# Fitting a minibinder to a PPOX class enzyme

The surface covered by our binder was a stretch of β-sheet, with valine, leucine and tyrosine side chains on its face and a strand available for backbone pairing. Histidine, tryptophan and arginine lay around its rim. It belonged to a PPOX class probable F420-dependent enzyme from Actinomycetota.

Target sequence: MADLNEAVVQRLLEGRNHAVISTHTQDGAIHSAVVWVNVEDGMPAVNSAIGRRWPANAERDSRVTLLVYDPANPYEYVEIRGRATGRTAGADDHIDRLAQKYLGVDRYPFRAEGERRITYLVEPELVRHQQQ

We began with this 77-residue minibinder: MEEPTMSFLELLSAMMFMADAGAIPPEMINKVYRFVLKDGKTADLYFDENGELVIEAEGNLADVFLSAKAVKIVIDN

Here is the predicted structure of the unmutated complex.
Amino acid sequence: MADLNEAVVQRLLEGRNHAVISTHTQDGAIHSAVVWVNVEDGMPAVNSAIGRRWPANAERDSRVTLLVYDPANPYEYVEIRGRATGRTAGADDHIDRLAQKYLGVDRYPFRAEGERRITYLVEPELVRHQQQ
Amino acid sequence: MEEPTMSFLELLSAMMFMADAGAIPPEMINKVYRFVLKDGKTADLYFDENGELVIEAEGNLADVFLSAKAVKIVIDN
């Protein structure tokens, strides 16, 4: 069983690799959305706006899966299954840090009027590294 | 028949670039791109009304990534 501290997991989480977060819909299906990811407080961290679909799903059912891959080598990926906890405190700073990582800008440039950001910290329960 | 021009991962990467650049064409919102995988299952790729890039796949998402290089693109407008 891989864990969060393995070099390959850290490399993929630290790189500008996009992640896919999968959440459970009310009907029991899986909804997947492409997200930015980094590490905050030693955990994988993602950000969204309150009222969007995957955050609403994660609040209802905290079981989530993150799939992180390098687009140049998509046969190598890390799958992180865990529980997501939402946090609004510091979420504006968090989306700015993600914008710094992915866009190289100081502040997230696409914020809508009245938008409220939220961070989800994912506590891992299973970490799997796969390579073909 | 008209052949698709992109694989799933190529289109996903292009759409991620559009989103990161703040340059999602308005006509792409809620436009679903459907891919048929080798086993006959489907994976849909689209921007939702909030501009989030969504994947809706029959079956396991990792299998979509693993099989996408060999799959013909079926573009559904």

The binder's fourth strand paired with the target's sheet, while its first and second helices rested on nearby side chains. All structures and binding outcomes here were model predictions, and experiments might tell a different story.

## 1. Positions 12, 55, 65 and 69

The first design had glutamate in place of Leu12, phenylalanine in place of Ile55, tyrosine in place of Phe65 and aspartate in place of Lys69. It was far inferior to the start by the score.

Originally, binder Leu12 and Phe65 both leaned on target Tyr69, Ile55 on target Val20, and Lys69 on target Tyr75. The variant could not be placed reliably. New charges beside this nonpolar patch may have hurt, but no mutation could be singled out. The start remained our working design.

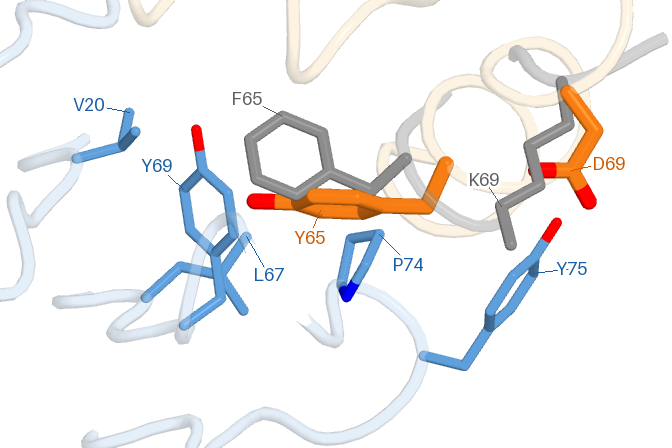
Tyrosine in place of Phe65 and aspartate in place of Lys69, overlaid on the earlier pose near target Leu67, Tyr69 and Tyr75, with old side chains gray, new ones orange and target residues blue. These views use one predicted model apiece and draw its polar contacts as dashes; the text follows the consensus of the predictions, so the two can differ.

## 2. Position 20

Alanine in place of Asp20 underperformed severely in silico. From the first helix, the aspartate had hydrogen-bonded to target His18 and Trp36 and rested against Trp36 and Leu103. A methyl group cannot accept hydrogen bonds, and no dependable binding mode emerged, suggesting that the carboxylate was an anchor.

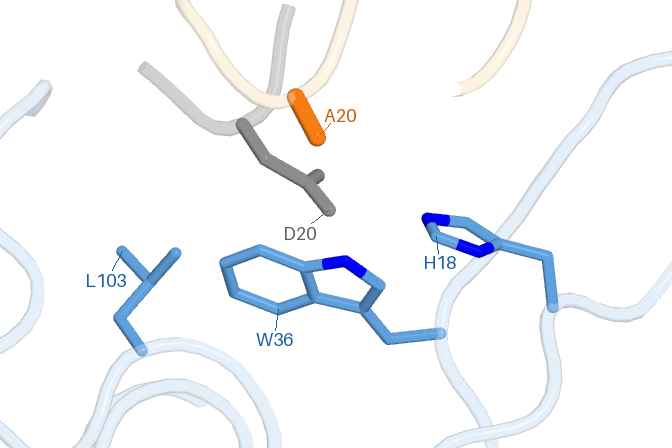
Alanine in place of Asp20, beside target His18, Trp36 and Leu103.

## 3. Position 61

Isoleucine in place of Leu61 was superior by the score and entered the working design. In the second helix, leucine had sat against target Val20 and Leu67. Isoleucine only grazed those residues, along with target Ser22 and Ser32. Branching nearer the backbone may have suited the space, though such light contacts did not establish why.

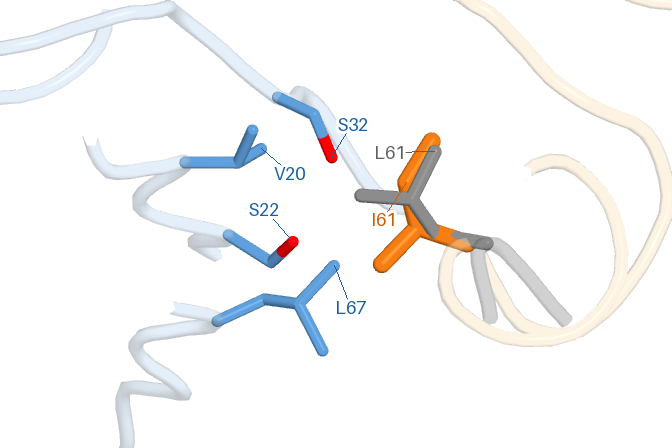
Isoleucine in place of Leu61, among target Val20, Ser22, Ser32 and Leu67.

## 4. Position 53

With tyrosine in place of Leu53, the design was expected to be a much weaker binder. Leucine had held target Val34 through both packing and a hydrogen bond between backbones. With tyrosine, the binder's placement became uncertain. Perhaps the long, rigid ring could not fit where the strands met.

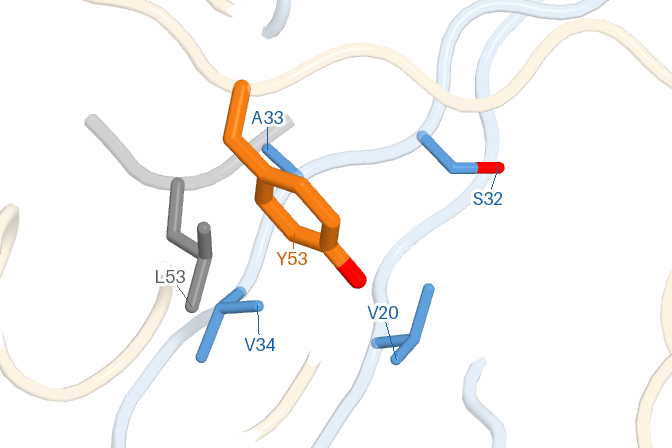
Tyrosine in place of Leu53, near target Val20, Ser32, Ala33 and Val34.

## 5. Position 20

Alanine in place of Asp20, now alongside Ile61, was far inferior to the working design by the score. The hydrogen bonds to target His18 and Trp36 vanished, leaving faint contact with target Leu103 and Phe110. Binder Glu52 also lost its hydrogen bond to target Ser48. The aspartate thus appeared important in both backgrounds.

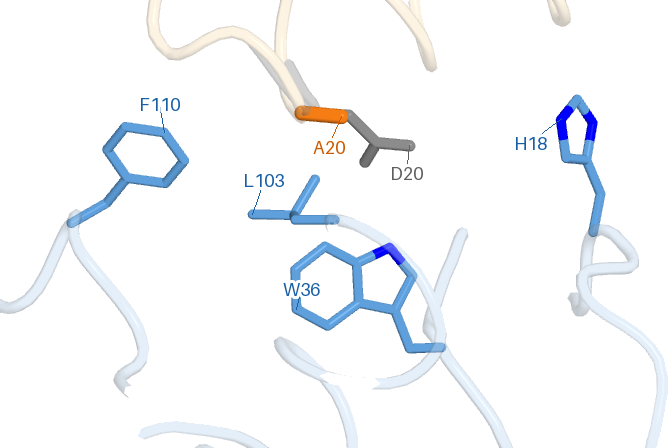
Alanine in place of Asp20, with target His18, Trp36, Leu103 and Phe110.

## 6. Positions 12, 50, 53 and 54

Next came arginine in place of Leu12, histidine in place of Asn50, glutamate in place of Leu53 and lysine in place of Val54. Together they underperformed heavily in silico.

Binder Leu12 had brushed target Val34 and Tyr69, while the other three lay against target Arg52, Val34 and His31, respectively. No trustworthy complex was predicted. Three hydrophobic side chains had become charged, and charges are costly to bury, which offered a plausible explanation for the group.

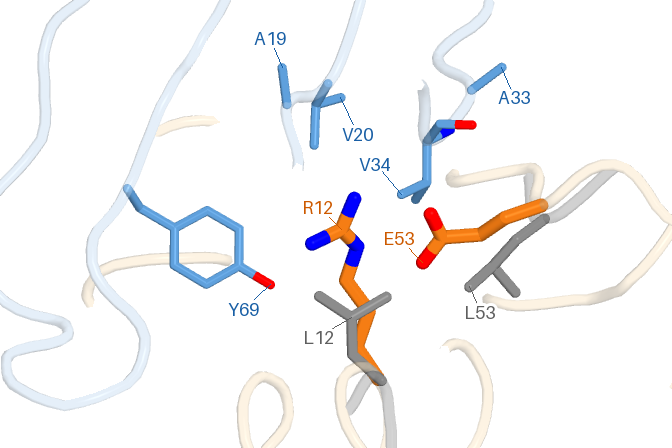
Glutamate in place of Leu53 and arginine in place of Leu12, overlaid on the earlier pose near target Val20, Val34 and Tyr69.

## 7. Positions 48, 53, 62 and 65

This design combined methionine in place of Leu53 with tryptophan in place of each of Asp48, Ala62 and Phe65. It was expected to be a far weaker binder.

Binder Asp48 had skimmed target Arg53, and Leu53 had paired with target Val34. Binder Ala62 had met target Tyr77, and Phe65 had covered target Val20, Leu67 and Tyr69. The variant had no convincing docked arrangement. Two indole rings a helical turn apart may have crowded the sheet, although their effects were not isolated.

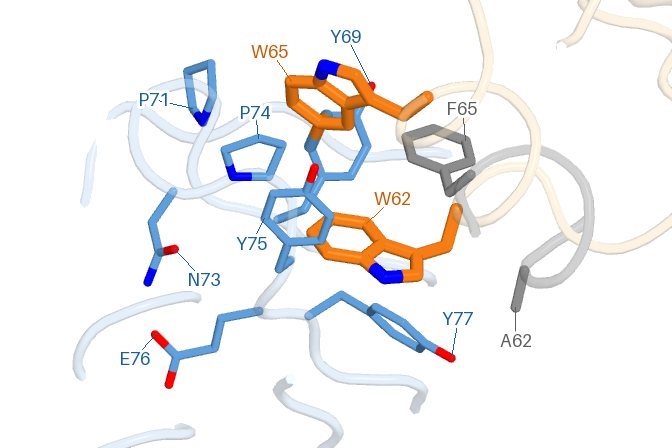
Tryptophan in place of both Phe65 and Ala62, near target Tyr69, Pro74, Tyr75 and Tyr77.

## 8. Position 50

Tyrosine in place of Asn50 was about level by the score and was not kept. Both side chains lay against target Arg52, so the aromatic ring apparently added little at this binder loop.

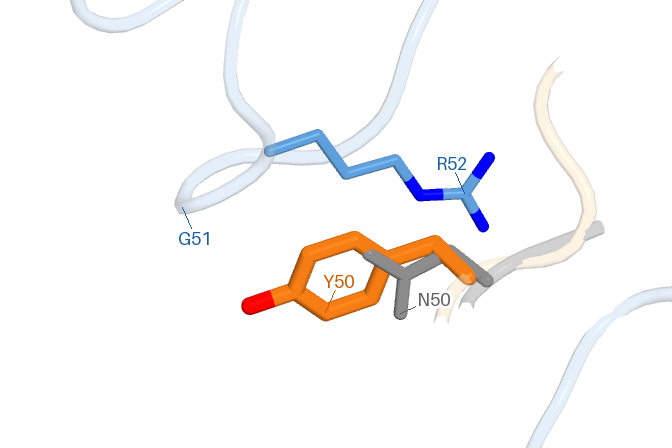
Tyrosine in place of Asn50, beside target Gly51 and Arg52.

## 9. Position 23

Glutamate in place of Ala23 outperformed the working design in silico and was carried forward. Neither residue made lasting contact with the target from this loop. Elsewhere, binder Ala62 exchanged packing for a backbone hydrogen bond to target Tyr77, binder Phe65 gained contact with that same tyrosine, and binder Asp20 stopped packing against target Leu103. Any benefit seemed indirect, and the contacts left its cause open.

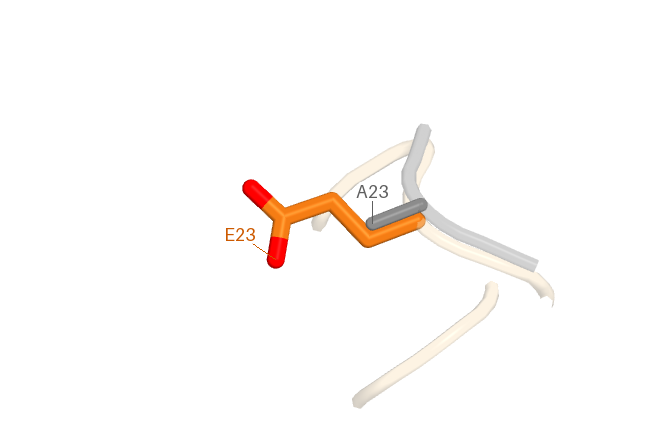
Glutamate in place of Ala23, with no target residue near enough to draw.

## 10. Positions 17, 52, 55 and 69

Here we had tyrosine in place of Phe17, glutamine in place of Glu52, leucine in place of Ile55 and serine in place of Lys69. By the score, the combination was greatly inferior.

Binder Glu52 had formed a salt bridge with target Arg52 and a hydrogen bond with target Ser48. Neutral glutamine instead met target Ala33 and bonded to the backbone of Val34. Binder Leu55 kept the backbone pairing with target Ser32 but lost the packing against Val20. Binder Ser69 scarcely reached target Tyr75, and position 17 had no steady partner either way.

Binder Tyr46 also lost its bond to target Arg53, and Ile61 its hold on target Val20 and Leu67, although the second helix gained packing against target Tyr77. The missing salt bridge was one suspect among several.

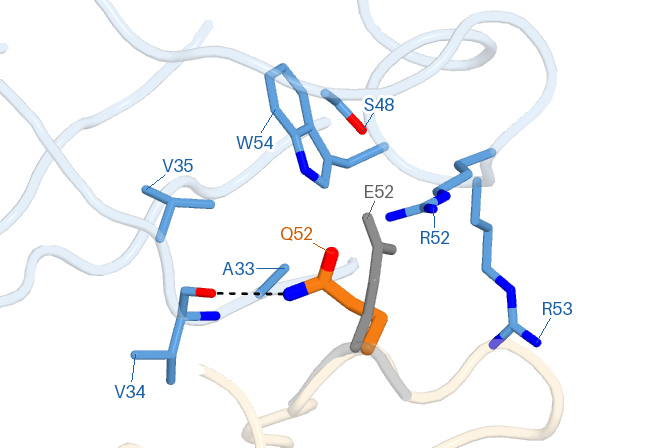
Glutamine in place of Glu52, near target Ala33, Val34, Ser48 and Arg52.

## 11. Positions 22, 53, 59 and 69

Isoleucine in place of Gly22, serine in place of both Leu53 and Gly59, and asparagine in place of Lys69 together underperformed in silico.

Binder Ile22 pressed against target Phe110, which glycine had only grazed. Binder Ser53 retained the backbone bond and packing with target Val34, and position 59 still just brushed target Ile30. However, binder Asn69 lost target Tyr75. Despite some new packing elsewhere, binder Glu52 lost its bond to target Ser48 and its packing against Arg52, while binder Ile55 left target Val20. The blame could not be divided.

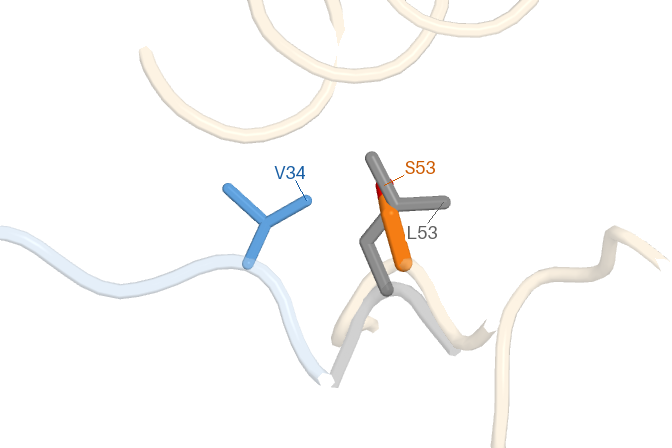
Serine in place of Leu53, beside target Val34.

## 12. Position 22

Lysine in place of Gly22 was expected to make a weaker binder. It increased contact with target Phe110, but the hydrogen bonds from binder Glu52 to target Ser48 and from binder Ala62 to target Tyr77 disappeared. As with isoleucine, a large side chain in this loop may have disturbed the fit elsewhere.

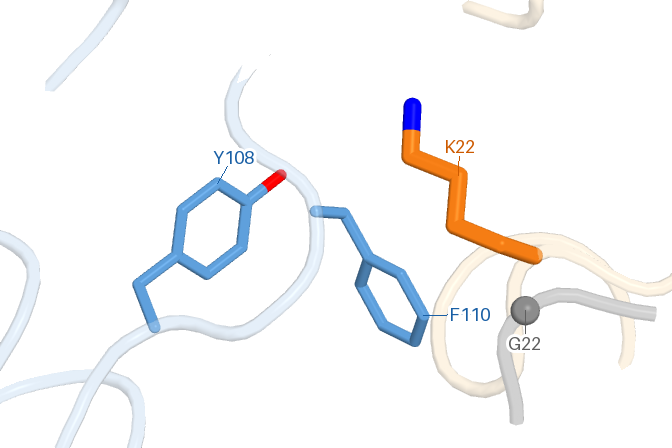
Lysine in place of Gly22, near target Tyr108 and Phe110.

## 13. Position 16

Tyrosine in place of Met16 underperformed by a wide margin in silico. Both residues sat against target His18 and Val34. Yet the hydrogen bonds to target Ser48 and Tyr77 were again lost, and binder Phe65 came off target Val20. The stiff ring may have wedged the first helix outward.

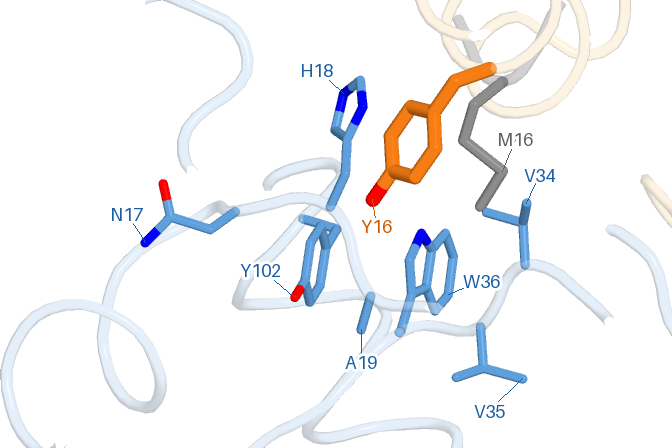
Tyrosine in place of Met16, near target His18, Val34 and Trp36.

## 14. Positions 2, 9, 14 and 16

This design carried aspartate in place of Glu2, phenylalanine in place of Leu9, glutamate in place of Ala14 and alanine in place of Met16. It was superior by the score and became the working design.

Binder positions 2 and 14 had no persistent target contact before or after. Binder Phe9, like leucine, lay against target Pro74 and Tyr75, natural partners for an aromatic ring. Binder Ala16 kept target His18 but gave up Val34, and binder Ala62 returned from hydrogen bonding to packing against target Tyr77. Relief of crowding at position 16 would fit the tyrosine result, but the credit belonged to the set.

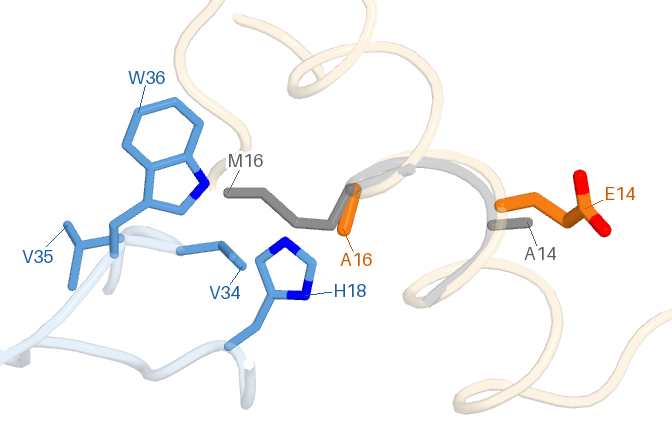
Alanine in place of Met16 and glutamate in place of Ala14, with target His18, Val34 and Trp36.

## 15. Position 66

Lysine in place of Leu66 performed about equally in silico, so leucine stayed. Leucine had lightly touched target Tyr77, whereas lysine lay against target Gln130. Binder Ala62 regained its backbone bond to target Tyr77, suggesting that this bond did not guarantee a gain.

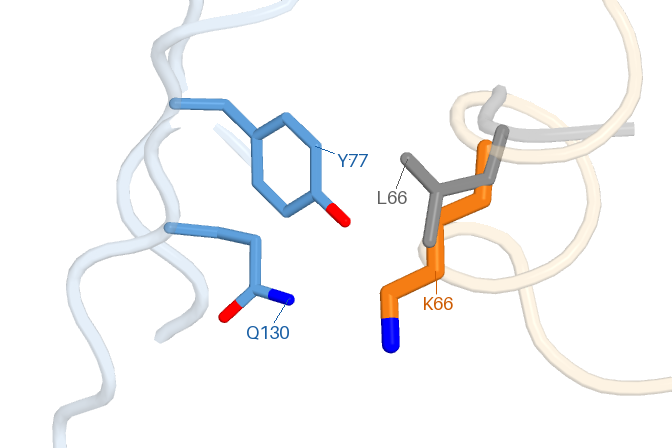
Lysine in place of Leu66, near target Tyr77 and Gln130.

## 16. Position 50

Aspartate in place of Asn50 left the score essentially unchanged and was not adopted. Both residues rested on target Arg52, and the added charge produced no salt bridge, perhaps because binder Glu52 already supplied one.

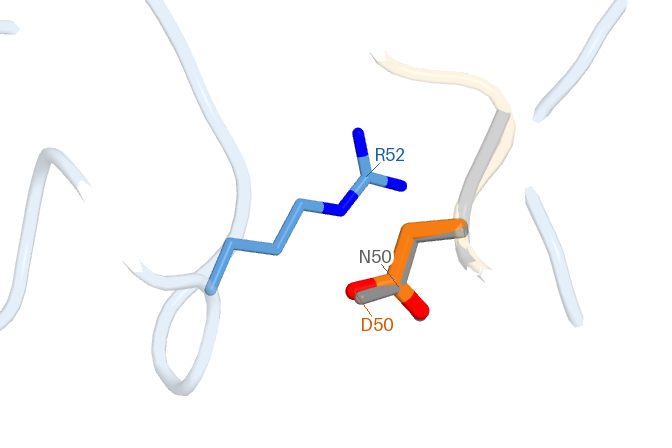
Aspartate in place of Asn50, beside target Arg52.

## What the target wanted

Design 14 was the overall best, with a confidently predicted interface, and was expected to be a much stronger binder than the start. Its mutations gave it Asp2, Phe9, Glu14, Ala16, Glu23 and Ile61.

Final sequence: MDEPTMSFFELLSEMAFMADAGEIPPEMINKVYRFVLKDGKTADLYFDENGELVIEAEGNIADVFLSAKAVKIVIDN

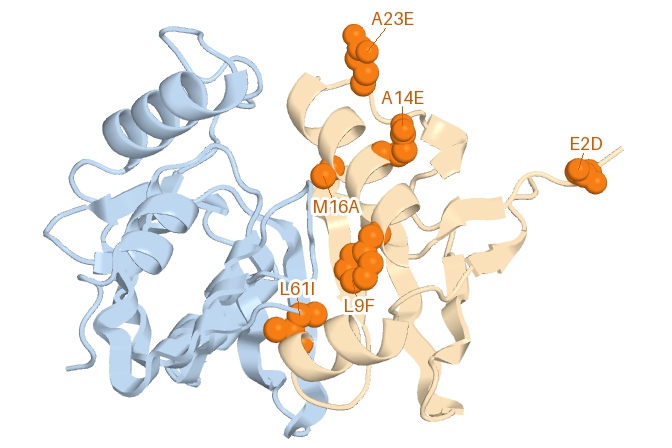
The whole final complex, with the target pale blue, the binder pale orange and side chains that differ from the start as orange spheres.

The predictions favored a binder strand with aliphatic Leu53 and Ile55 pairing their backbones with target Val34 and Ser32. Beside it, they favored nonpolar cover: binder Leu12, Ile61 and Phe65 over the patch of target Val20, Leu67 and Tyr69, with small Ala62 against target Tyr77. Binder Phe9 and Lys69 met target Tyr75. Several of these positions were changed only in groups, so their individual needs remained uncertain.

The clearest polar preference was binder Asp20, bonded to target His18 and Trp36. The best model also paired binder Glu52 with target Ser48 and Arg52, and binder Tyr46 and Asp48 with target Arg53. Binder positions 50 and 66 tolerated the single mutations tried.

The predictions disfavored removing the carboxylate at binder position 20, putting tyrosine at 16 or 53, and adding a large side chain at 22. More tentatively, they argued against charges or oversized rings over the hydrophobic patch. An extra local contact was no advantage when established contacts elsewhere were lost with it.